# Side-Chain Swaps in a Minibinder Against 17872_t:CDS:1

The target is 17872_t:CDS:1, a protein from Glomeraceae.

Target sequence: MNGHTLLLFQKCNKPRTWTEHENITLAIEAIITMYETRLAESRPTRGQIHYQVGDLIGFISQCKEFAALVYDQTISAYVPRDKAWLQEKIVAHLRKKVGNQVYSYTNYEIADSLQGGRRNNRGL

Starting minibinder, the first reference: MSEKEKRFEEFIKFTNELVIALENGKITKAEMQEKALERGIPFAGFLTKKDVRAFVRKNFPDWKKKKQ

Here is the predicted structure of the unmutated complex.
Amino acid sequence: MNGHTLLLFQKCNKPRTWTEHENITLAIEAIITMYETRLAESRPTRGQIHYQVGDLIGFISQCKEFAALVYDQTISAYVPRDKAWLQEKIVAHLRKKVGNQVYSYTNYEIADSLQGGRRNNRGL
Amino acid sequence: MSEKEKRFEEFIKFTNELVIALENGKITKAEMQEKALERGIPFAGFLTKKDVRAFVRKNFPDWKKKKQ
């Protein structure tokens, strides 16, 4: 279940890059962080970013290359996974936490916005 | 499209199709390995962390590793 993961991607007009993560969950969170950092850089917000899950999915769809090599315990091998597979896992990850809307903050409150339910322990 | 871009895209598409076929029971693990070898795309079935890193460095040398 926790699969060691290499992400391989090329954002528009950027070098081809790969990163390494100890499991698929951490890889997914790194993708989310990458997107949110891009939004923060492009939007002069007051420490808050919000977006729909579909916006993140569209960002991945627009990447020239976006894939992963994921360790799968059931076959004892690293398996290539494409954009669609990764998008599905990202959707499932986010909908467990926040539904179709994602709120992220550029200060330490951002870490709390994705941690638990809507009740929530975030103090928002 | 450059030869390197076609090689990466072909690698991902082809191997993903093979894995889906394996998961659906349409081919065996041995058949998956044979088909990958026919395309010159080595699929080592049980790569360690060191092996998968070496695989990426050997087969996609123009890709840069970054810390996240």

Every structure and every change in binding described here is computed, by a model that judges predicted interfaces, and none has been measured.

## Leu47→Met, Val52→Glu and Asp62→Trp

This variant makes three swaps at once: Leu47→Met and Asp62→Trp in loops, and Val52→Glu in helix 3. The predicted outcome of the three together for engagement of the target is a large loss, so the reference stays as it is.

In the reference, Val52 packs against the target's Leu6, Leu69 and Tyr78, Asp62 forms a salt bridge with the target's Arg16, and Leu47 makes only slight contact with the target's Tyr71 and Tyr78. The variant's predicted complex is too uncertain for its new contacts to be read. One plausible reason for the loss is that Glu52 puts a negative charge where a nonpolar side chain had nonpolar neighbours. Losing the acid at 62 may also matter, and the trial cannot separate the three.

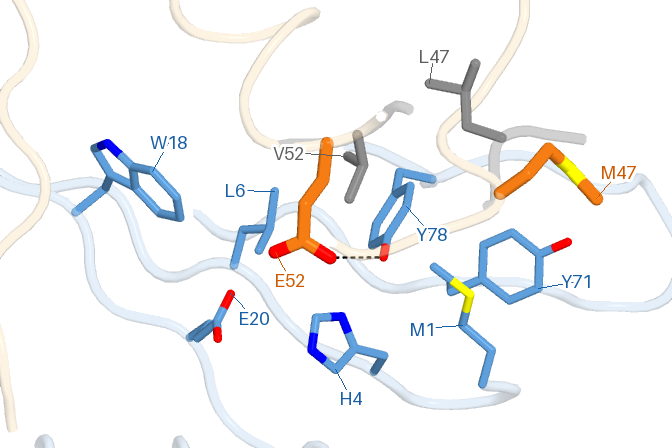
Val52→Glu and Leu47→Met, with the old side chains in gray, the new ones in orange and target residues including Leu6, Tyr71 and Tyr78 in blue. Dashes in these pictures mark polar contacts in a single prediction; a bond that most other predictions lack is treated as absent in the text.

## Phe46→Val, Leu47→Thr and Trp63→Tyr

The next variant also carries three swaps, all in loops: Phe46→Val, Leu47→Thr and Trp63→Tyr. With them in place, interaction with the target is predicted to be favoured, and all three are carried forward into a new reference.

Phe46 only grazes the target's Ser76 and Ala77. Val46 instead packs against the target's Tyr78 and pairs with it backbone to backbone. Thr47, like Leu47, makes only light contact with this stretch. Tyr63 stays against the target's Leu8, Phe9, Arg16 and Thr17, and exchanges packing against Glu65 for a hydrogen bond to it. Elsewhere, the binder's Lys29 loses a hydrogen bond to the backbone of the target's Ile75, and Arg57 loses its packing against Trp18. Perhaps the smaller Val46 lets the two chains come closer, but the gain belongs to the three swaps jointly.

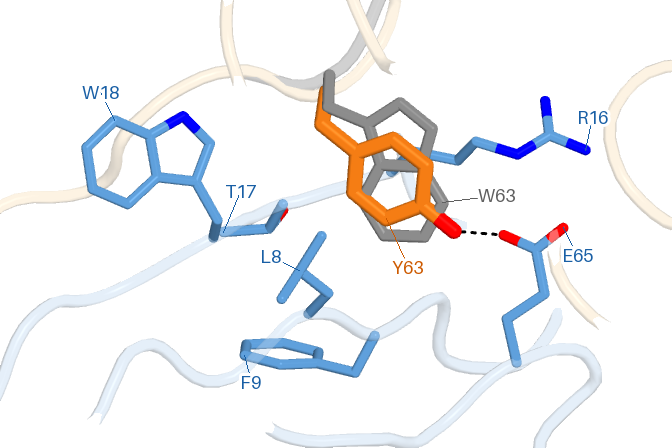
Trp63→Tyr beside the target's Leu8, Phe9, Arg16, Thr17, Trp18 and Glu65.

## Glu31→Gln

Glu31→Gln removes a negative charge from helix 2. If the binder is given this swap, it will likely bind the target about as well as before, and the reference is kept.

Neither Glu31 nor Gln31 has a steady contact with the target, which probably explains the flat result. A hydrogen bond between the binder's Gln68 and the target's His21 appears in this variant, but nothing in the contacts ties it to position 31.

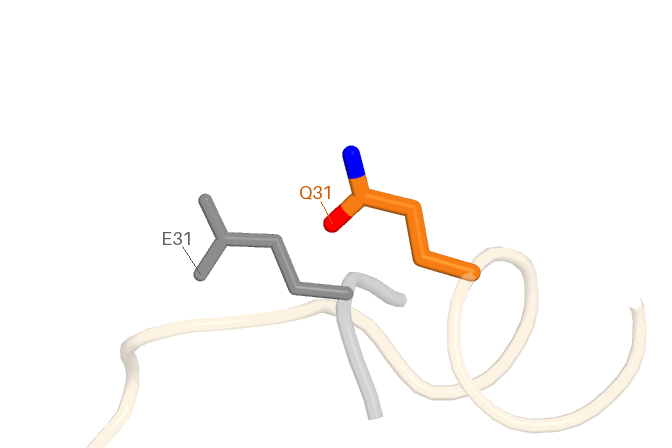
Glu31→Gln, with no target residue close enough to be drawn.

## Phe43→Tyr

Phe43→Tyr adds a hydroxyl group to an aromatic ring in the loop before helix 3. Under this swap, predicted binding is about the same, and Phe43 remains in the reference.

Phe43 packs against the target's Val79 and Pro80, while Tyr43 packs against Tyr78 and Pro80. The binder's Leu22 also gains packing against the target's Ile75, and Lys29 regains its hydrogen bond to that residue's backbone. The likely reason for so little change is that tyrosine keeps the aromatic ring, and here the ring keeps its place on the target.

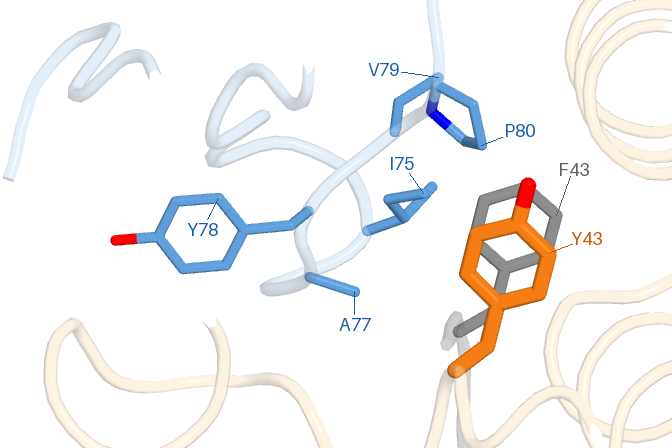
Phe43→Tyr near the target's Ile75, Ala77, Tyr78, Val79 and Pro80.

## Asp62→Glu

Asp62→Glu lengthens an acidic side chain in the loop after helix 3. If the binder is edited this way, it is expected to bind the target about as strongly as before, so Asp62 stays.

Asp62 forms a salt bridge with the target's Arg16. Glu62 still packs against Arg16, though the salt bridge is no longer seen, and the binder's Glu5 now packs against the same arginine. Either acid places a negative charge near a positive one, which may be why the exchange matters so little.

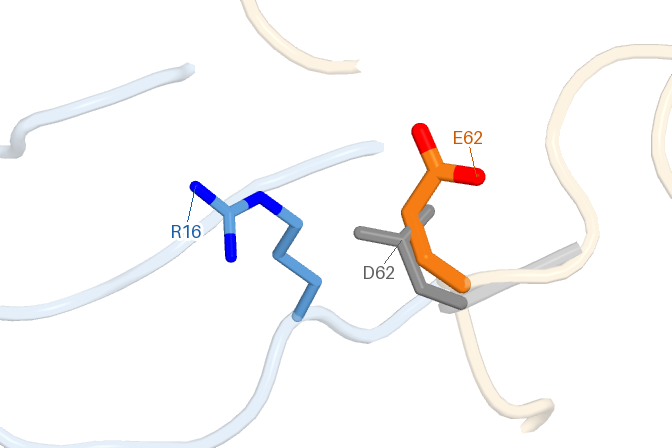
Asp62→Glu beside the target's Arg16.

## Tyr63→Trp

Tyr63→Trp restores the starting residue at this loop position while leaving Val46 and Thr47 in place. The predicted outcome of the swap for engagement of the target is essentially no change, and the reference keeps Tyr63.

Tyr63 packs against the target's Leu8, Phe9, Arg16 and Thr17 and hydrogen-bonds to Glu65. Trp63 covers the same four residues and packs against Glu65 instead of bonding to it. The binder's Glu5 and Leu22 gain packing against Arg16 and Ile75, while Glu9 comes close to Glu65, a like charge. Both side chains are large aromatics, which probably lets either serve. The result also suggests that the earlier three-swap gain owes little to position 63 and more to 46, 47 or both.

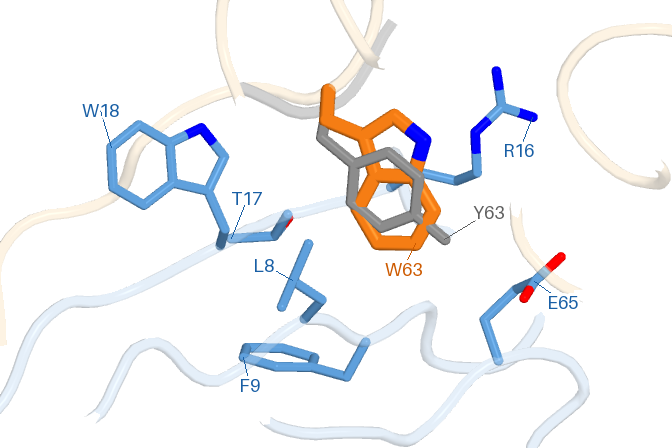
Tyr63→Trp beside the target's Leu8, Phe9, Arg16, Thr17, Trp18 and Glu65.

## Glu5→Asn

Glu5→Asn replaces an acid in helix 1 with a neutral polar residue. Under this variant, interaction with the target is predicted to be favoured, and Asn5 joins the reference.

Glu5 forms salt bridges with the target's Arg16 and Lys64 but also sits close to Glu65, which carries the same charge. Asn5 gives up the salt bridges, hydrogen-bonds to the target's Gln10 and Glu65, and packs against Glu65. Around it, the binder's Asp62, Tyr63 and Gln68 gain packing against Arg16, Trp18 and Thr19, while Phe11 loses its contact with Pro80. Relief of the repulsion from Glu65 is a likely part of the gain.

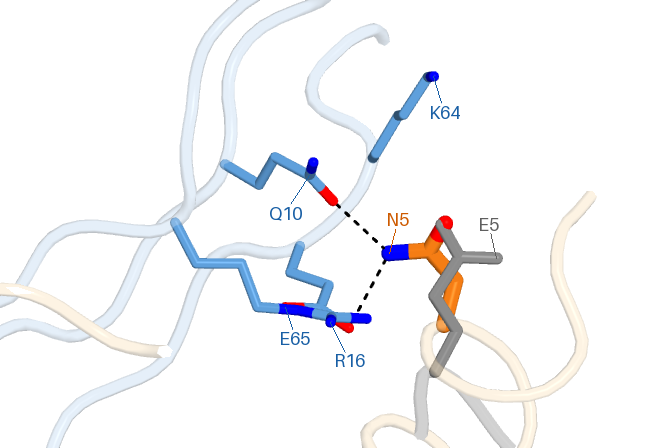
Glu5→Asn among the target's Gln10, Arg16, Lys64 and Glu65.

## Arg53→Tyr

Arg53→Tyr trades a positive charge in helix 3 for an aromatic ring. If the binder is given this swap, it will likely bind the target no differently, and Arg53 is retained.

Arg53 holds a salt bridge with the target's Glu20. Tyr53 replaces it with a hydrogen bond to Glu20 and packing against Leu6, Trp18 and Glu20. Elsewhere, the binder's Lys66 gains packing against Thr19, while Phe43, Val56 and Asp62 lose theirs against Tyr78, Leu8 and Arg16. The lost charge pairing may be roughly balanced by the ring's added packing.

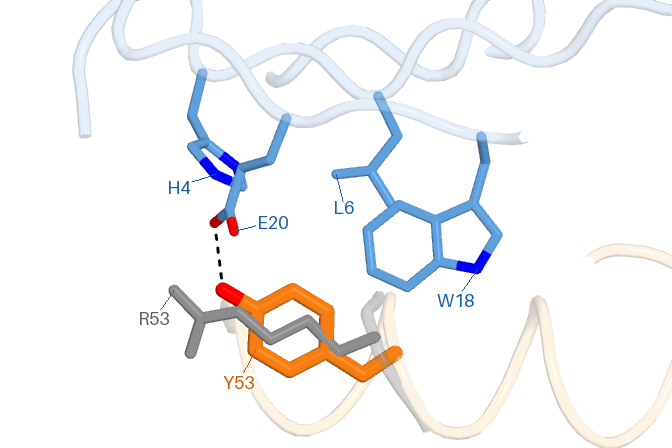
Arg53→Tyr beside the target's His4, Leu6, Trp18 and Glu20.

## Leu22→Phe

Leu22→Phe enlarges a nonpolar side chain in helix 1. Under this swap, predicted binding to the target is better, and Phe22 enters the reference.

The contact partner does not change: both Leu22 and Phe22 pack against the target's Ile75. Elsewhere, the binder's Phe11 regains its packing against Pro80, while Phe43 loses Tyr78 and Gln68 loses Thr19. The likeliest reason for the gain is size, since the larger phenylalanine can offer isoleucine more nonpolar surface.

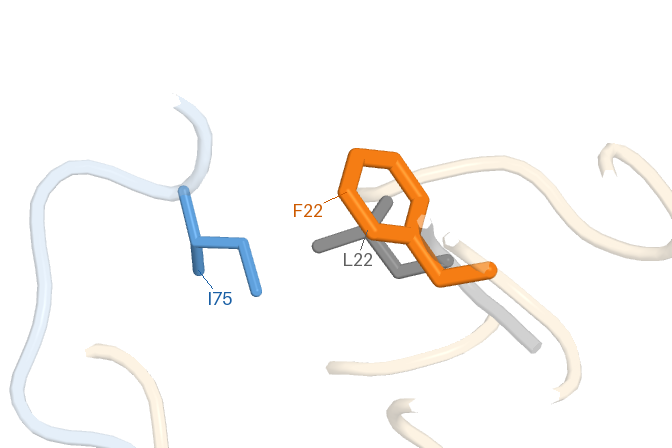
Leu22→Phe against the target's Ile75.

## Phe8→Leu, Asn16→Tyr and Phe43→Tyr

Here Phe8→Leu and Asn16→Tyr in helix 1 are combined with Phe43→Tyr in the loop. If the binder is edited by all three, it is predicted to bind the target less strongly, and none is carried forward.

Phe8 packs against the target's Leu8, Glu65 and Ala67, whereas Leu8 of the binder keeps only Glu65. Asn16 hydrogen-bonds to the target's Asp82, and Tyr16 has no steady contact. Tyr43, by contrast, packs against Ala77, Tyr78 and Val79, where Phe43 in this reference has only light contacts. A smaller residue at 8 and a lost hydrogen bond at 16 are the likelier sources of the loss, though the swaps are not tested apart here.

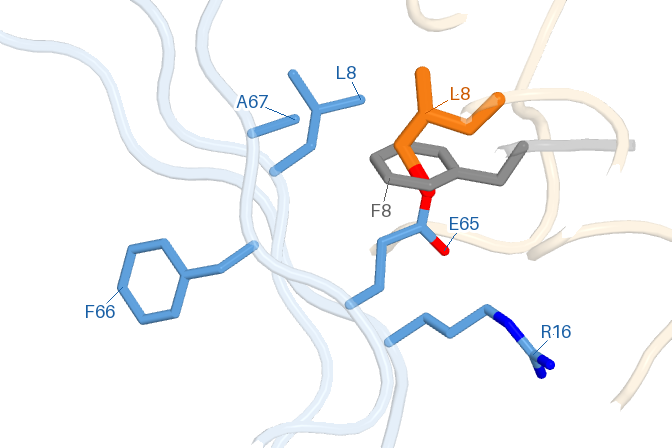
Phe8→Leu near the target's Leu8, Arg16, Glu65, Phe66 and Ala67.

## Phe11→Thr

Phe11→Thr puts a small polar residue in place of a large aromatic one in helix 1. The predicted outcome of the swap for engagement of the target is a large improvement, and Thr11 is carried forward.

The contacts do not explain it. Phe11 packs against the target's Pro80, and Thr11 has no steady contact at all. The binder's Phe8 and Val56 also lose their packing against the target's Leu8. In partial return, Met1 packs against Lys64, and Lys4 packs against Arg16 despite the like charge, while losing a hydrogen bond from its own backbone to that residue. The result is best taken as a prediction without a visible cause.

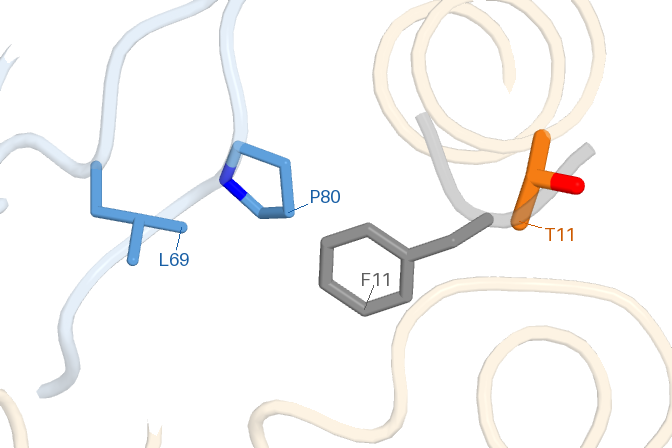
Phe11→Thr near the target's Leu69 and Pro80.

## Phe43→Tyr, with Thr11 in place

The same Phe43→Tyr swap is now made on the newer reference. Under this variant, interaction with the target is predicted to be strongly disfavoured, and Phe43 stays.

In this reference Phe43 packs against the target's Tyr78, Val79 and Pro80. Tyr43 makes only slight contact with Ile75, Ala77, Tyr78 and Pro80, and the binder's Glu9 loses its packing against Lys83. In the earlier single-swap trial tyrosine stayed well packed and cost nothing, so the hydroxyl alone is probably not the problem; the loss of packing seems to be.

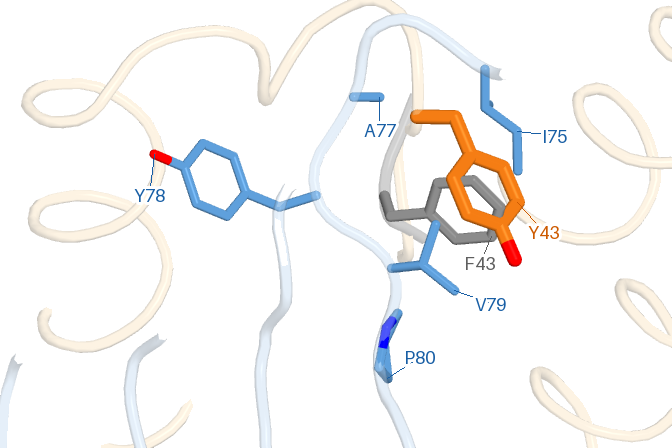
Phe43→Tyr, on the reference with Thr11, near the target's Ile75, Ala77, Tyr78, Val79 and Pro80.

## Phe43→Leu

Phe43→Leu keeps the position nonpolar but removes the ring. If the binder is given this swap, it will likely bind the target worse, so Phe43 is again retained.

Leu43 packs against the target's Val79 alone, giving up Tyr78 and Pro80, and the binder's Met1 loses its contact with Lys64. Leucine is smaller than phenylalanine, which probably leaves it unable to cover all three residues.

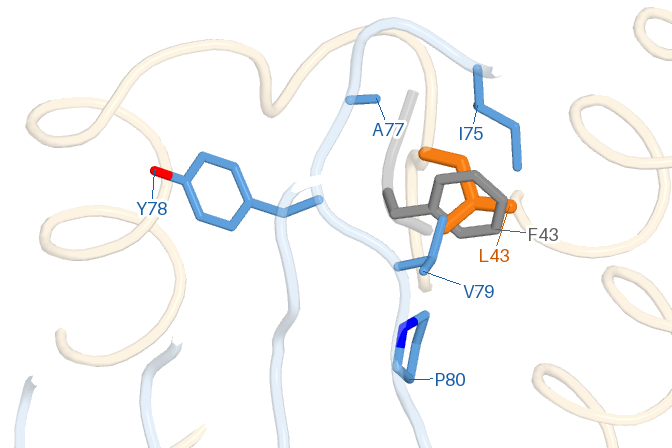
Phe43→Leu near the target's Ile75, Ala77, Tyr78, Val79 and Pro80.

## Lys49→Gln

Lys49→Gln removes a positive charge from helix 3. Under this swap, predicted binding to the target is about the same, and Lys49 remains.

Lys49 packs against the target's His4 and forms a salt bridge with Glu22. Gln49 keeps the first contact and loses the second, which suggests that this salt bridge contributes little.

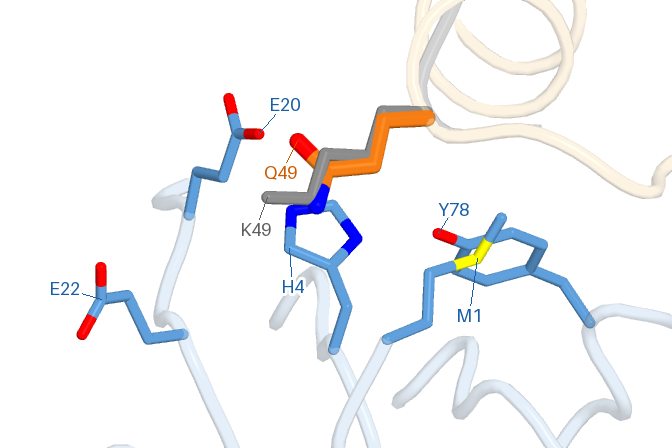
Lys49→Gln near the target's Met1, His4, Glu20, Glu22 and Tyr78.

## Glu23→Phe

Glu23→Phe replaces an acid in helix 1 with a large nonpolar ring. If the binder is edited this way, it is predicted to bind the target far less strongly, and Glu23 is kept.

Glu23 forms a salt bridge with the target's Arg81, although the like-charged Asp72 is also close. Phe23 packs against Thr74 and Ile75 instead. The binder's Asn16 loses its hydrogen bond to Arg81, and Met1 and Glu9 lose their packing against Lys64 and Lys83. The likely reason is that a nonpolar ring cannot replace the charge pairing with Arg81.

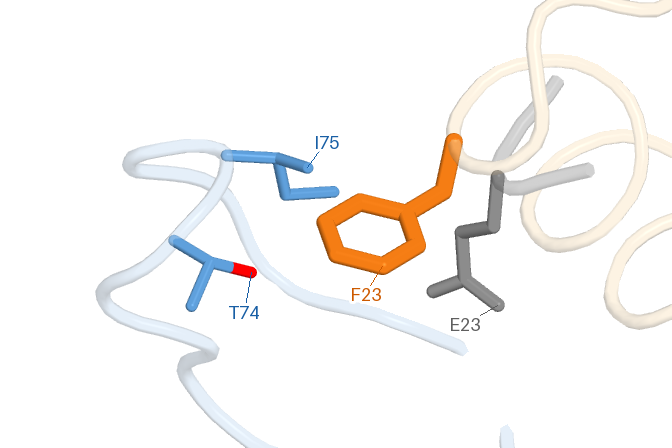
Glu23→Phe near the target's Thr74 and Ile75, with the old binder laid onto the new pose.

## Lys4→Glu

Lys4→Glu reverses a charge in helix 1. The predicted outcome of the swap for engagement of the target is no clear change, and Lys4 stays in the reference.

Lys4 packs against the target's Arg16 despite the like charge, and Glu4 forms a salt bridge with it. That should be the better local pairing, yet no overall gain is predicted, perhaps because this one charge pair carries little weight.

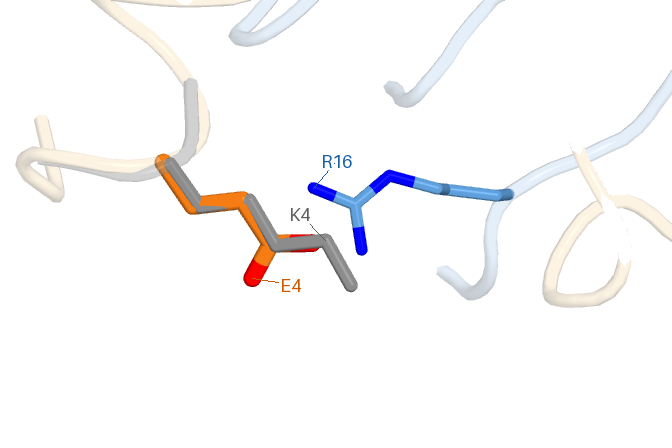
Lys4→Glu beside the target's Arg16.

## The final design

The best design overall is the reference with Asn5, Thr11, Phe22, Val46, Thr47 and Tyr63. It is predicted to bind far better than the starting binder, though whether it binds in reality is unknown.

Final sequence: MSEKNKRFEETIKFTNELVIAFENGKITKAEMQEKALERGIPFAGVTTKKDVRAFVRKNFPDYKKKKQ

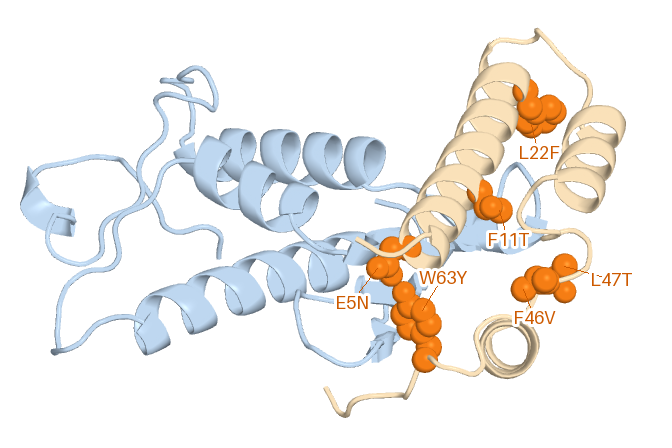
The whole final complex, with the target in pale blue, the binder in pale orange and the side chains that differ from the start as orange spheres.

## What this target wants from a binder

The predictions favour nonpolar side chains large enough to cover the target's own nonpolar patches. Position 43 is the clearest case: phenylalanine packs along Tyr78, Val79 and Pro80, leucine is too small, and tyrosine is tolerated only where it stays packed. Position 22 favours phenylalanine over leucine against Ile75, and position 63 accepts either tyrosine or tryptophan. Phenylalanine at 8 and valine at 52 also look worth keeping, but the evidence comes only from combined swaps.

Charge matters by location. The predictions favour an acid at 23, opposite Arg81, and a neutral asparagine at 5, beside Glu65. Salt bridges near the edge seem less decisive: changes at 4, 49, 53 and 62 that make, break or replace one leave predicted binding about the same when tested singly.

What the predictions advise against is a nonpolar ring at 23, a side chain at 43 that loses its packing and, more tentatively, an acid at 52. Position 11 adds a caution: threonine is strongly favoured there over phenylalanine although it touches nothing steadily, so counting contacts alone would miss one of the most useful swaps.